The target was a lipocalin/cytosolic fatty-acid binding domain-containing protein from Steinernema: MSTLQLLLLAALFSFAASCDVNVTFVAMTAKPVFFQMKSFDGSLSKLYHFEKNQQEQKLRLTGKNCGMHTTEVSTYKDVDGKKGPLVKHSISILEGSGTITYWVVDDLRALMVARVGVMCALDCGGRG

The starting nanobody, numbered sequentially along its chain, was: EVQLVESGGGLVQAGGSLRLSCVASGINFSTAYMAWYRQPPGNERDWVATIAGGSTLYADSVKGRFTVSRDNAKNTLYLQMNSLEPEDTATYYCWDILRKIWGQGTLVTVSS

Structure prediction before any mutation:
Amino acid sequence: MSTLQLLLLAALFSFAASCDVNVTFVAMTAKPVFFQMKSFDGSLSKLYHFEKNQQEQKLRLTGKNCGMHTTEVSTYKDVDGKKGPLVKHSISILEGSGTITYWVVDDLRALMVARVGVMCALDCGGRG
Amino acid sequence: EVQLVESGGGLVQAGGSLRLSCVASGINFSTAYMAWYRQPPGNERDWVATIAGGSTLYADSVKGRFTVSRDNAKNTLYLQMNSLEPEDTATYYCWDILRKIWGQGTLVTVSS
Repeated sequence: MSTLQLLLLAALFSFAASCDVNVTFVAMTAKPVFFQMKSFDGSLSKLYHFEKNQQEQKLRLTGKNCGMHTTEVSTYKDVDGKKGPLVKHSISILEGSGTITYWVVDDLRALMVARVGVMCALDCGGRG
Repeated sequence: EVQLVESGGGLVQAGGSLRLSCVASGINFSTAYMAWYRQPPGNERDWVATIAGGSTLYADSVKGRFTVSRDNAKNTLYLQMNSLEPEDTATYYCWDILRKIWGQGTLVTVSS
């Protein structure tokens, strides 16, 4: 089996079973906020901290069978530079490969404001 | 009750322009987070543009050609579409991000 055939087979298996979601968080508030993402593989991101308007944080979620598990976003108040109480916990089921953009807004919720190439169930936008 | 009604779709030649409208009732438009999505025939809905708090965001495929705007006094969201291409053919929907409400859609057909 040639090296090219192995690479093509690996690419096909990855495409058929894989998920590759590029997530961008953008601060649309000057208020400080902590946030954290739990990936569909159960892993927890580091705790991110926005302190200024227009800050960005990017994450890449990769794996298999992402549609079988939840992806979660949690935002927390900043209490004297430390993680404070939970503000909003959002749960989505994502599938496919593409991009998602969240805006963290003045009430410290993370709103999914753009989604390209990724299918989404449950919380696929903001809540009122 | 909150309702969103799109209009302004139709048949247009490639290179042409259309302006879509989405009239909202029952919401305070000045604080709303609104988006345009489109659904090409036989495909899923794809994001086009978002507007909120004086900020806008566009899908790469429409940047420089489409402009989202709003008139808060008329509770109306607009999508100005210029330099239309056949791949822009889709049913266009307005979406209230916070309330998770879709409009009924308006069909845009771009002929070559």

Nothing here was measured, and all structures and outcomes are computed predictions.

The first variant changed the binder's threonine 50 to proline, serine 55 to asparagine and isoleucine 97 to leucine. On the target, Thr50 had touched Trp103 and Val113 and hydrogen-bonded to the Val113 backbone, while Ser55 lay against Trp103 and Ile97 against Val113. The prediction was that these edits would probably improve binding, so this became the parent.

In a shifted pose, Pro50 kept both packing contacts but lost the hydrogen bond. Asn55 met target Met28 and hydrogen-bonded to Gln54, and Leu97 reached target Leu111. The binder's Tyr33 and Tyr37 gained hydrogen bonds to the target backbone at Asp106 and Gly126, which may have outweighed the loss.

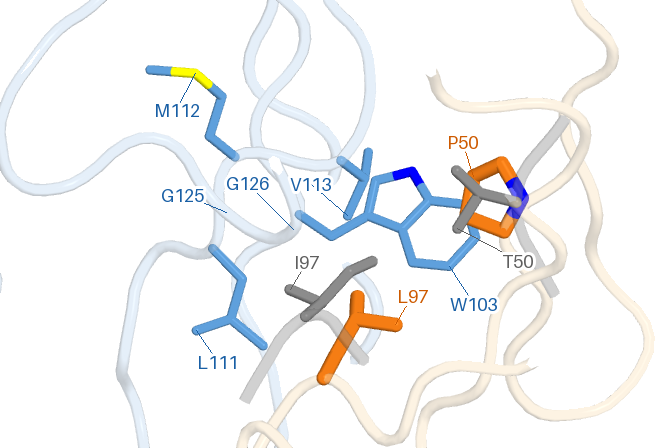
Isoleucine 97 to leucine and threonine 50 to proline, with old side chains gray, new ones orange and target residues, including Trp103, Leu111 and Val113, blue. In every panel, a dashed line is a polar contact in that particular model; the discussion ignores those that don't recur across predictions.

Next came isoleucine 51 to valine, leucine 57 to tryptophan and leucine 97 to phenylalanine. Ile51 had only grazed target Trp103, while the leucines touched target Thr101 and Leu111, respectively. With these edits, the binder was expected to bind far less tightly. No reliable pose emerged, so crowding by the two aromatic rings is only a guess.

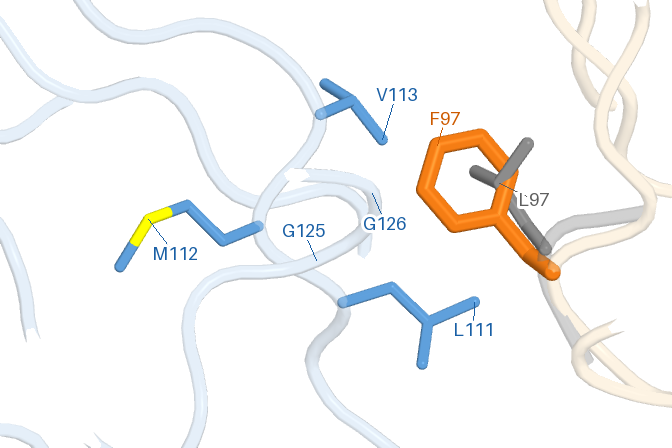
Leucine 97 to phenylalanine, overlaid on the parent's pose near target Leu111 and Val113.

Asparagine 55 to serine was then paired with lysine 100 to methionine. Asn55 had contacted target Met28 and Gln54, and Lys100 had formed a salt bridge with target Asp123. This variant was predicted to bind far more strongly than the parent, and both edits were carried forward.

Ser55 stayed against target Met28, and Met100 merely brushed target Arg109. Binder Leu57 regained target Trp103, while Leu98 left target Leu111 and made a backbone hydrogen bond to Arg109. Exposed salt bridges often contribute little, which may explain why this one was dispensable, but neither edit can be credited alone.

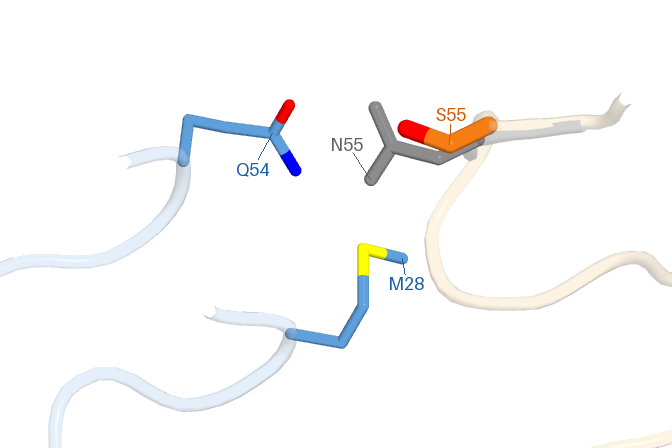
Asparagine 55 to serine beside target Met28 and Gln54.

The following variant changed leucine 57 to alanine and methionine 100 to glutamine. Leu57 had rested on target Thr101 and Trp103, and Met100 had skimmed target Arg109. Under these edits, predicted affinity moved sharply downward. The complex could not be modelled with confidence, but alanine was plausibly too short to cover the tryptophan ring.

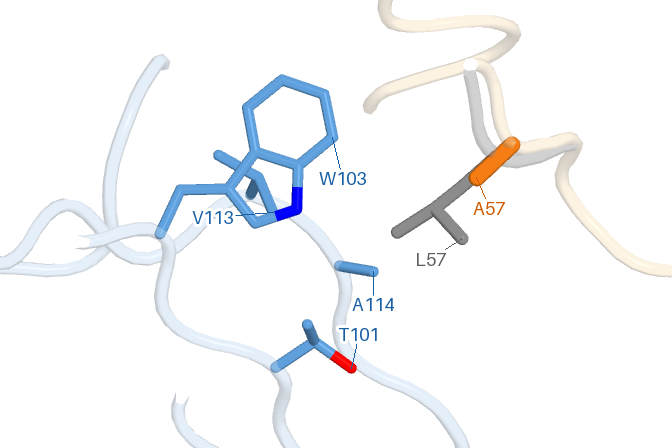
Leucine 57 to alanine, overlaid on the parent's pose near target Thr101 and Trp103.

Another combined proline 50 to asparagine, isoleucine 51 to valine and leucine 98 to isoleucine. On the target, Pro50 had touched Trp103 and Val113, Ile51 had grazed Trp103, and Leu98 had contacted Val105 and Arg109. For this binder, the modelled association was strongly disfavored relative to the parent. Its placement was uncertain, though a polar amide at 50 may have suited the hydrophobic surface poorly.

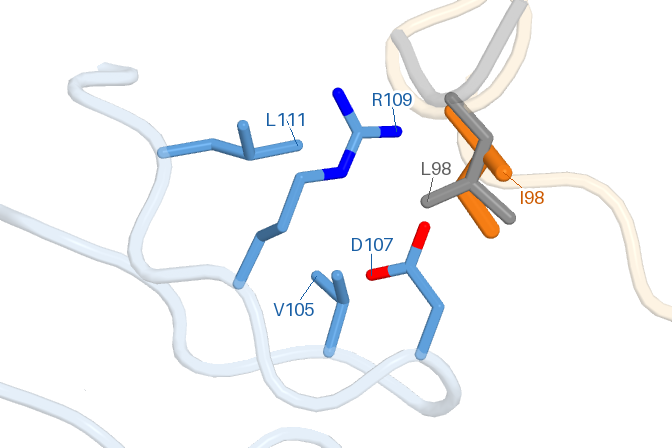
Leucine 98 to isoleucine, overlaid on the parent's pose near target Val105 and Arg109.

Proline 50 to threonine, serine 55 to alanine and leucine 57 to phenylalanine all fell in CDR2. The old residues had together covered target Met28, Thr101, Trp103 and Val113. Computed against the parent, the outcome was strongly negative for binding, with no dependable pose. Since threonine had fitted in the starting design, suspicion falls more on the lost hydroxyl at 55 or the rigid ring at 57.

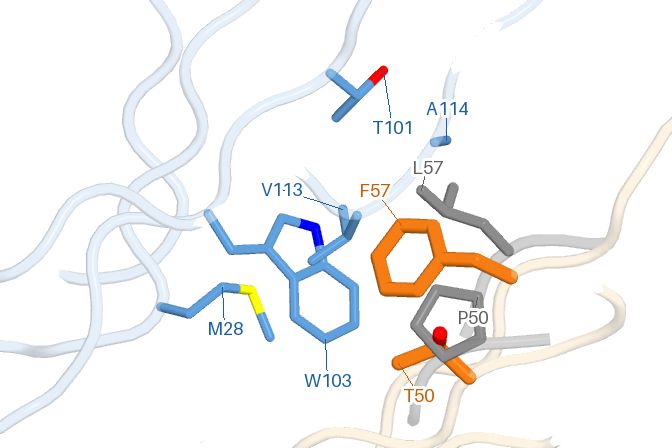
Leucine 57 to phenylalanine and proline 50 to threonine, overlaid on the parent's pose near target Trp103 and Val113.

Isoleucine 51 to valine was next tried with serine 55 to aspartate. Ile51 had sat at the fringe of target Trp103, and Ser55 against target Met28. If made, these edits were predicted to compromise binding badly. There was no trustworthy pose to inspect. A charge beside methionine could be costly, and valine might have loosened the support for CDR2, although it was never tested alone.

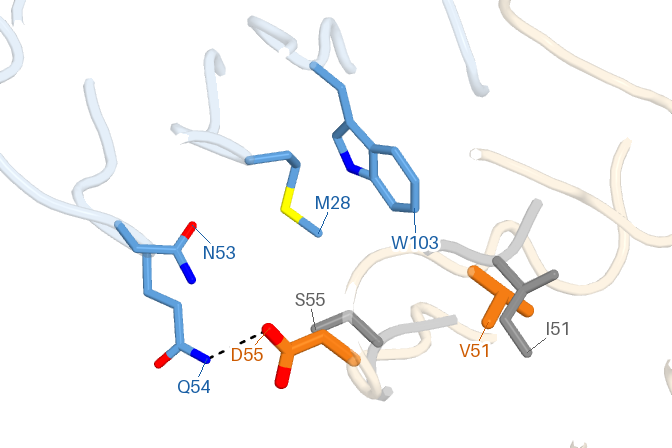
Serine 55 to aspartate and isoleucine 51 to valine near target Met28, Gln54 and Trp103.

Then came tyrosine 33 to phenylalanine and leucine 97 to histidine. Tyr33 had packed against target Val105 and Asp106 and hydrogen-bonded to the backbones of Met28 and Asp106, while Leu97 touched target Leu111. With this pair, the binder was expected to bind much less tightly. No convincing pose was found. Phenylalanine lacks tyrosine's hydrogen-bonding hydroxyl and histidine is more polar than leucine, so either could have contributed.

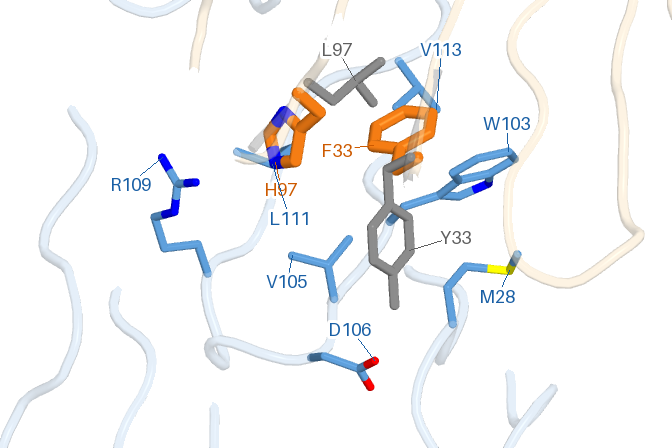
Tyrosine 33 to phenylalanine and leucine 97 to histidine, overlaid on the parent's pose near target Met28, Asp106 and Leu111.

Tyrosine 33 to isoleucine and proline 50 to tryptophan replaced that same tyrosine and the proline lying on target Trp103 and Val113. The variant was computed to bind far less strongly than the parent. It docked differently, with Ile33 on target Gly67 and Met68, and Trp50 on target Met68, Ile93 and Leu122. The move suggests that tryptophan did not fit the original site.

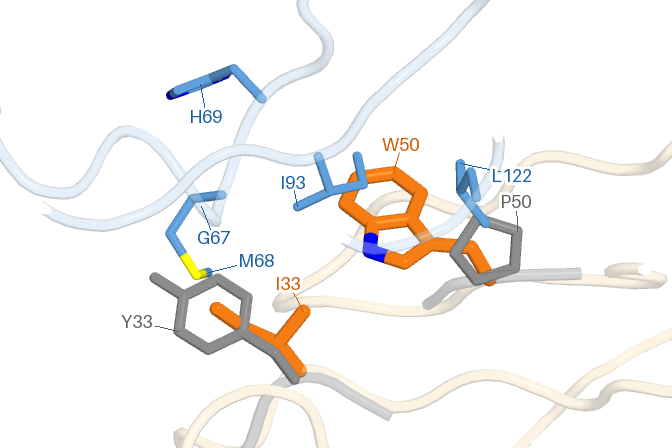
Tyrosine 33 to isoleucine and proline 50 to tryptophan near target Met68, Ile93 and Leu122, with the parent overlaid on the new pose.

Tyrosine 33 to isoleucine was also paired with tryptophan 95 to threonine. Tyr33 had engaged target Met28, Val105 and Asp106, and Trp95 had lain against target Gly126. Under these edits, modelled affinity moved downward. Ile33 packed against target Trp103, Val105 and Leu111 without the hydrogen bonds, and Thr95 made no lasting contact. Isoleucine apparently suited the hydrophobic patch, whereas threonine seemed too small to reach the target's loop.

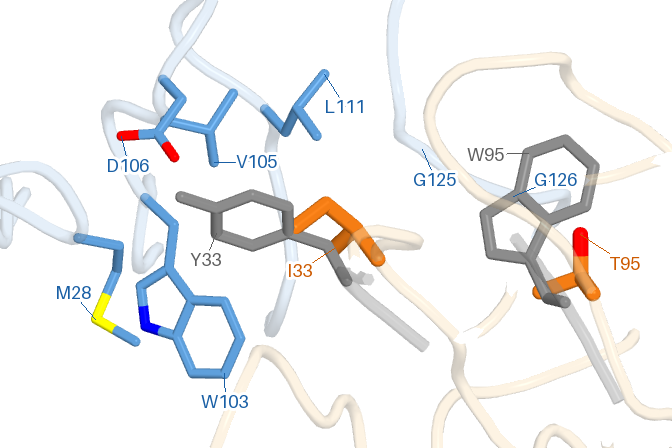
Tyrosine 33 to isoleucine and tryptophan 95 to threonine near target Val105, Leu111 and Gly126.

The next variant carried leucine 57 to valine, leucine 97 to tyrosine and leucine 98 to aspartate. On the target, Leu57 had touched Thr101 and Trp103, Leu97 had met Leu111, and Leu98 had contacted Val105 and Arg109. Its predicted association was heavily disfavored relative to the parent.

Val57 kept only Trp103, Tyr97 spread over target Leu111, Val113 and Gly125, and Asp98 formed a salt bridge with Arg109. Binder Tyr33 lost its hydrogen bond to target Met28. The new contacts perhaps could not repay those losses and the cost of stripping water from a carboxylate.

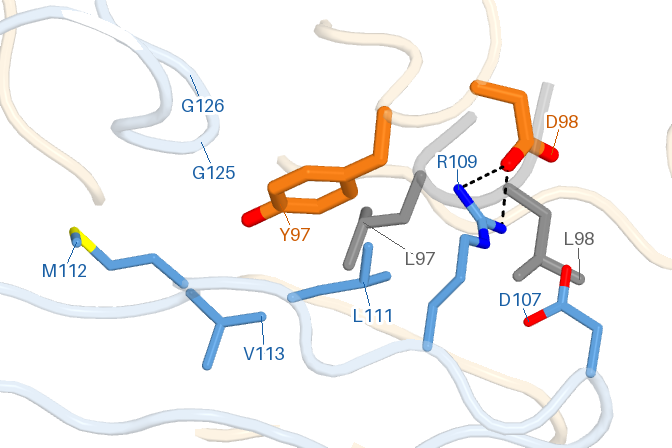
Leucine 97 to tyrosine and leucine 98 to aspartate near target Arg109, Leu111 and Val113.

Proline 50 to threonine was then combined with alanine 52 to glycine. Both old residues had touched target Trp103, and the proline also met target Val113. Computed against the parent, the outcome was positive for binding, and this became the new parent.

Thr50 restored the hydrogen bond to the Val113 backbone, while Gly52 hardly reached Trp103. The pose shifted, bringing binder Tyr33 onto target Trp103 and Leu111 and binder Glu44 onto target Met119, though Tyr33 and Tyr37 lost their hydrogen bonds to the target backbone. Removing the methyl at 52 may have let threonine settle against the strand.

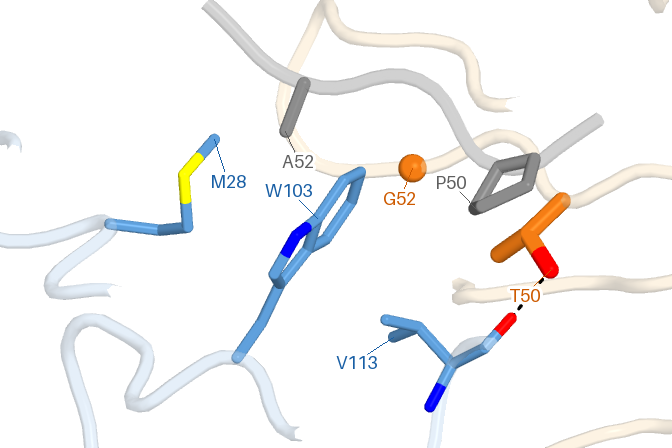
Proline 50 to threonine and alanine 52 to glycine near target Trp103 and Val113.

From there, the edits were tyrosine 33 to serine and leucine 97 to isoleucine. Tyr33 had covered target Trp103, Val105 and Leu111, and Leu97 now sat on target Val113. The prediction was that binding would probably be severely compromised. No pose was well defined, but isoleucine had fitted at the start, making the lost aromatic ring the likelier cause.

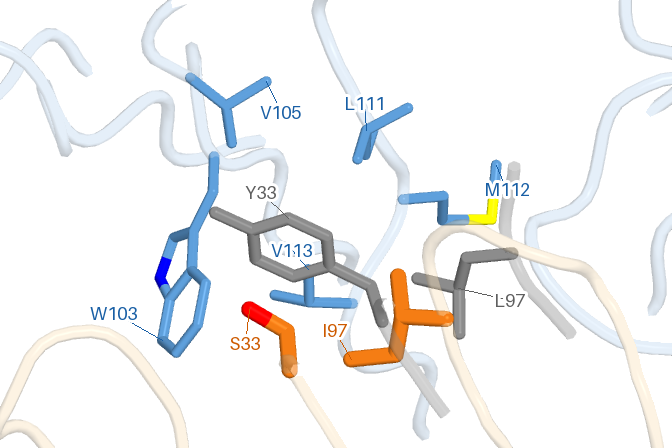
Leucine 97 to isoleucine and tyrosine 33 to serine near target Trp103, Val105 and Val113.

Threonine 50 to tryptophan came with threonine 56 to tryptophan. Thr50 had hydrogen-bonded to target Val113, whereas Thr56 scarcely met target Trp103. With these edits, the binder was expected to bind far less tightly. It could not be placed reliably. As with the earlier tryptophan at 50, lack of room against the strand is a plausible reason.

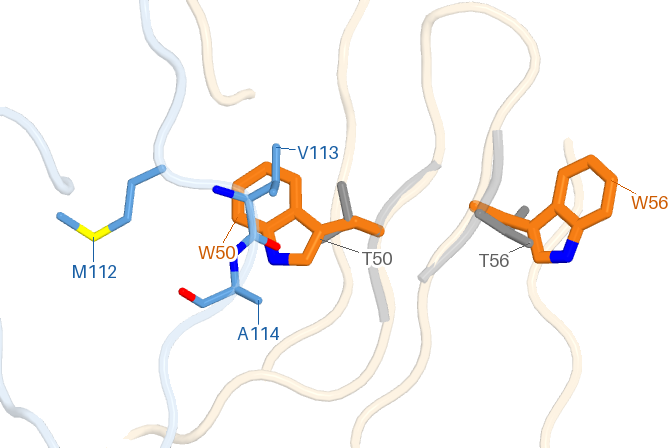
Threonines 50 and 56 to tryptophan, overlaid on the parent's pose near target Met112, Val113 and Ala114.

Leucine 97 to arginine and leucine 98 to phenylalanine replaced CDR3 residues resting on target Val113 and Leu111, respectively. This variant was predicted to bind much less strongly than the parent. Its contacts were unresolved, but a charge and a larger ring may both have matched that aliphatic surface poorly.

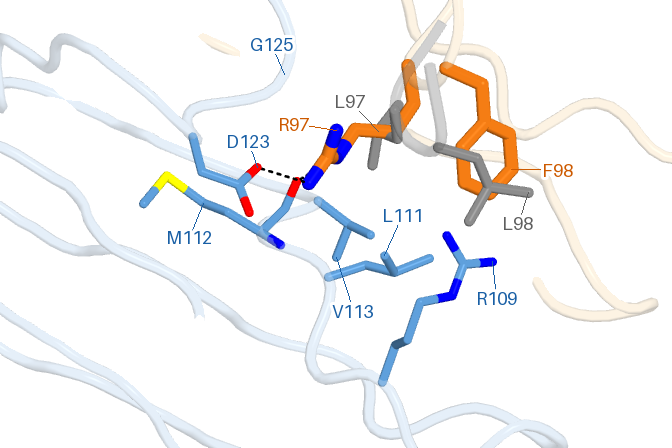
Leucine 97 to arginine and leucine 98 to phenylalanine near target Leu111 and Val113.

Serine 55 to arginine was paired with leucine 98 to asparagine. Ser55 had touched target Trp103, and Leu98 target Leu111. Under these edits, predicted affinity hardly moved, and the parent was kept. Arg55 lay against target Met28 and Trp103, while Asn98 only brushed target Arg109 and Leu111. A gain at one position may have offset a loss at the other.

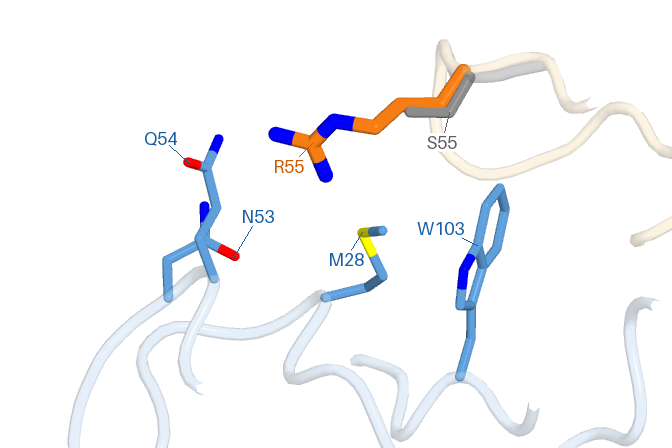
Serine 55 to arginine near target Met28 and Trp103.

The best design overall was: EVQLVESGGGLVQAGGSLRLSCVASGINFSTAYMAWYRQPPGNERDWVATIGGGSTLYADSVKGRFTVSRDNAKNTLYLQMNSLEPEDTATYYCWDLLRMIWGQGTLVTVSS

It differed from the start by alanine 52 to glycine, isoleucine 97 to leucine and lysine 100 to methionine, since positions 50 and 55 had reverted. It was predicted to bind far better than the starting nanobody, with a confidently modelled interface.

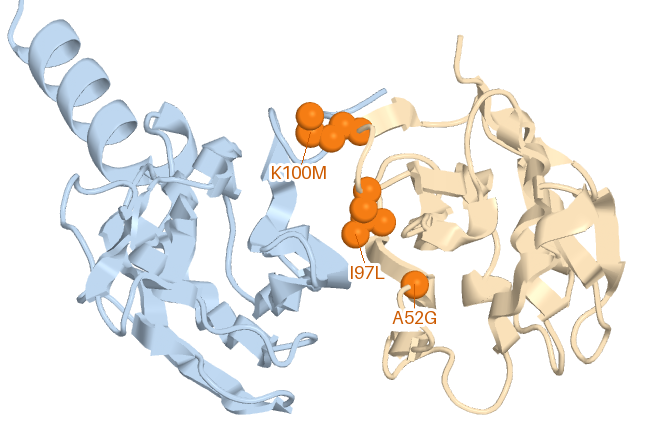
The final complex, with the target pale blue, the binder pale orange and side chains that differ from the start as orange spheres.

The predictions favored closely fitted, mostly hydrophobic coverage of the target's strand residues Trp103, Val105, Leu111 and Val113. On the binder, that meant tyrosine at 33, leucines at 57, 97 and 98, and a compact residue at 50, preferably a threonine hydrogen-bonding to the target backbone and accompanied by glycine at 52. The unedited framework Trp47 also bonded to that backbone, while binder Trp95, Met100 and Trp102 covered the target loop from Asp123 to Gly126. Serine suited position 55, though arginine there was tolerated together with asparagine at 98.

The predictions disfavored variants that replaced Tyr33, resized Leu57, shrank Trp95, or introduced tryptophan at 50, valine at 51, aspartate at 55 or 98, or a ring or charge at 97. Because the edits always came in combinations, these warnings apply less certainly to any single one. Overall, snug nonpolar packing appeared to count for more than salt bridges or added bulk.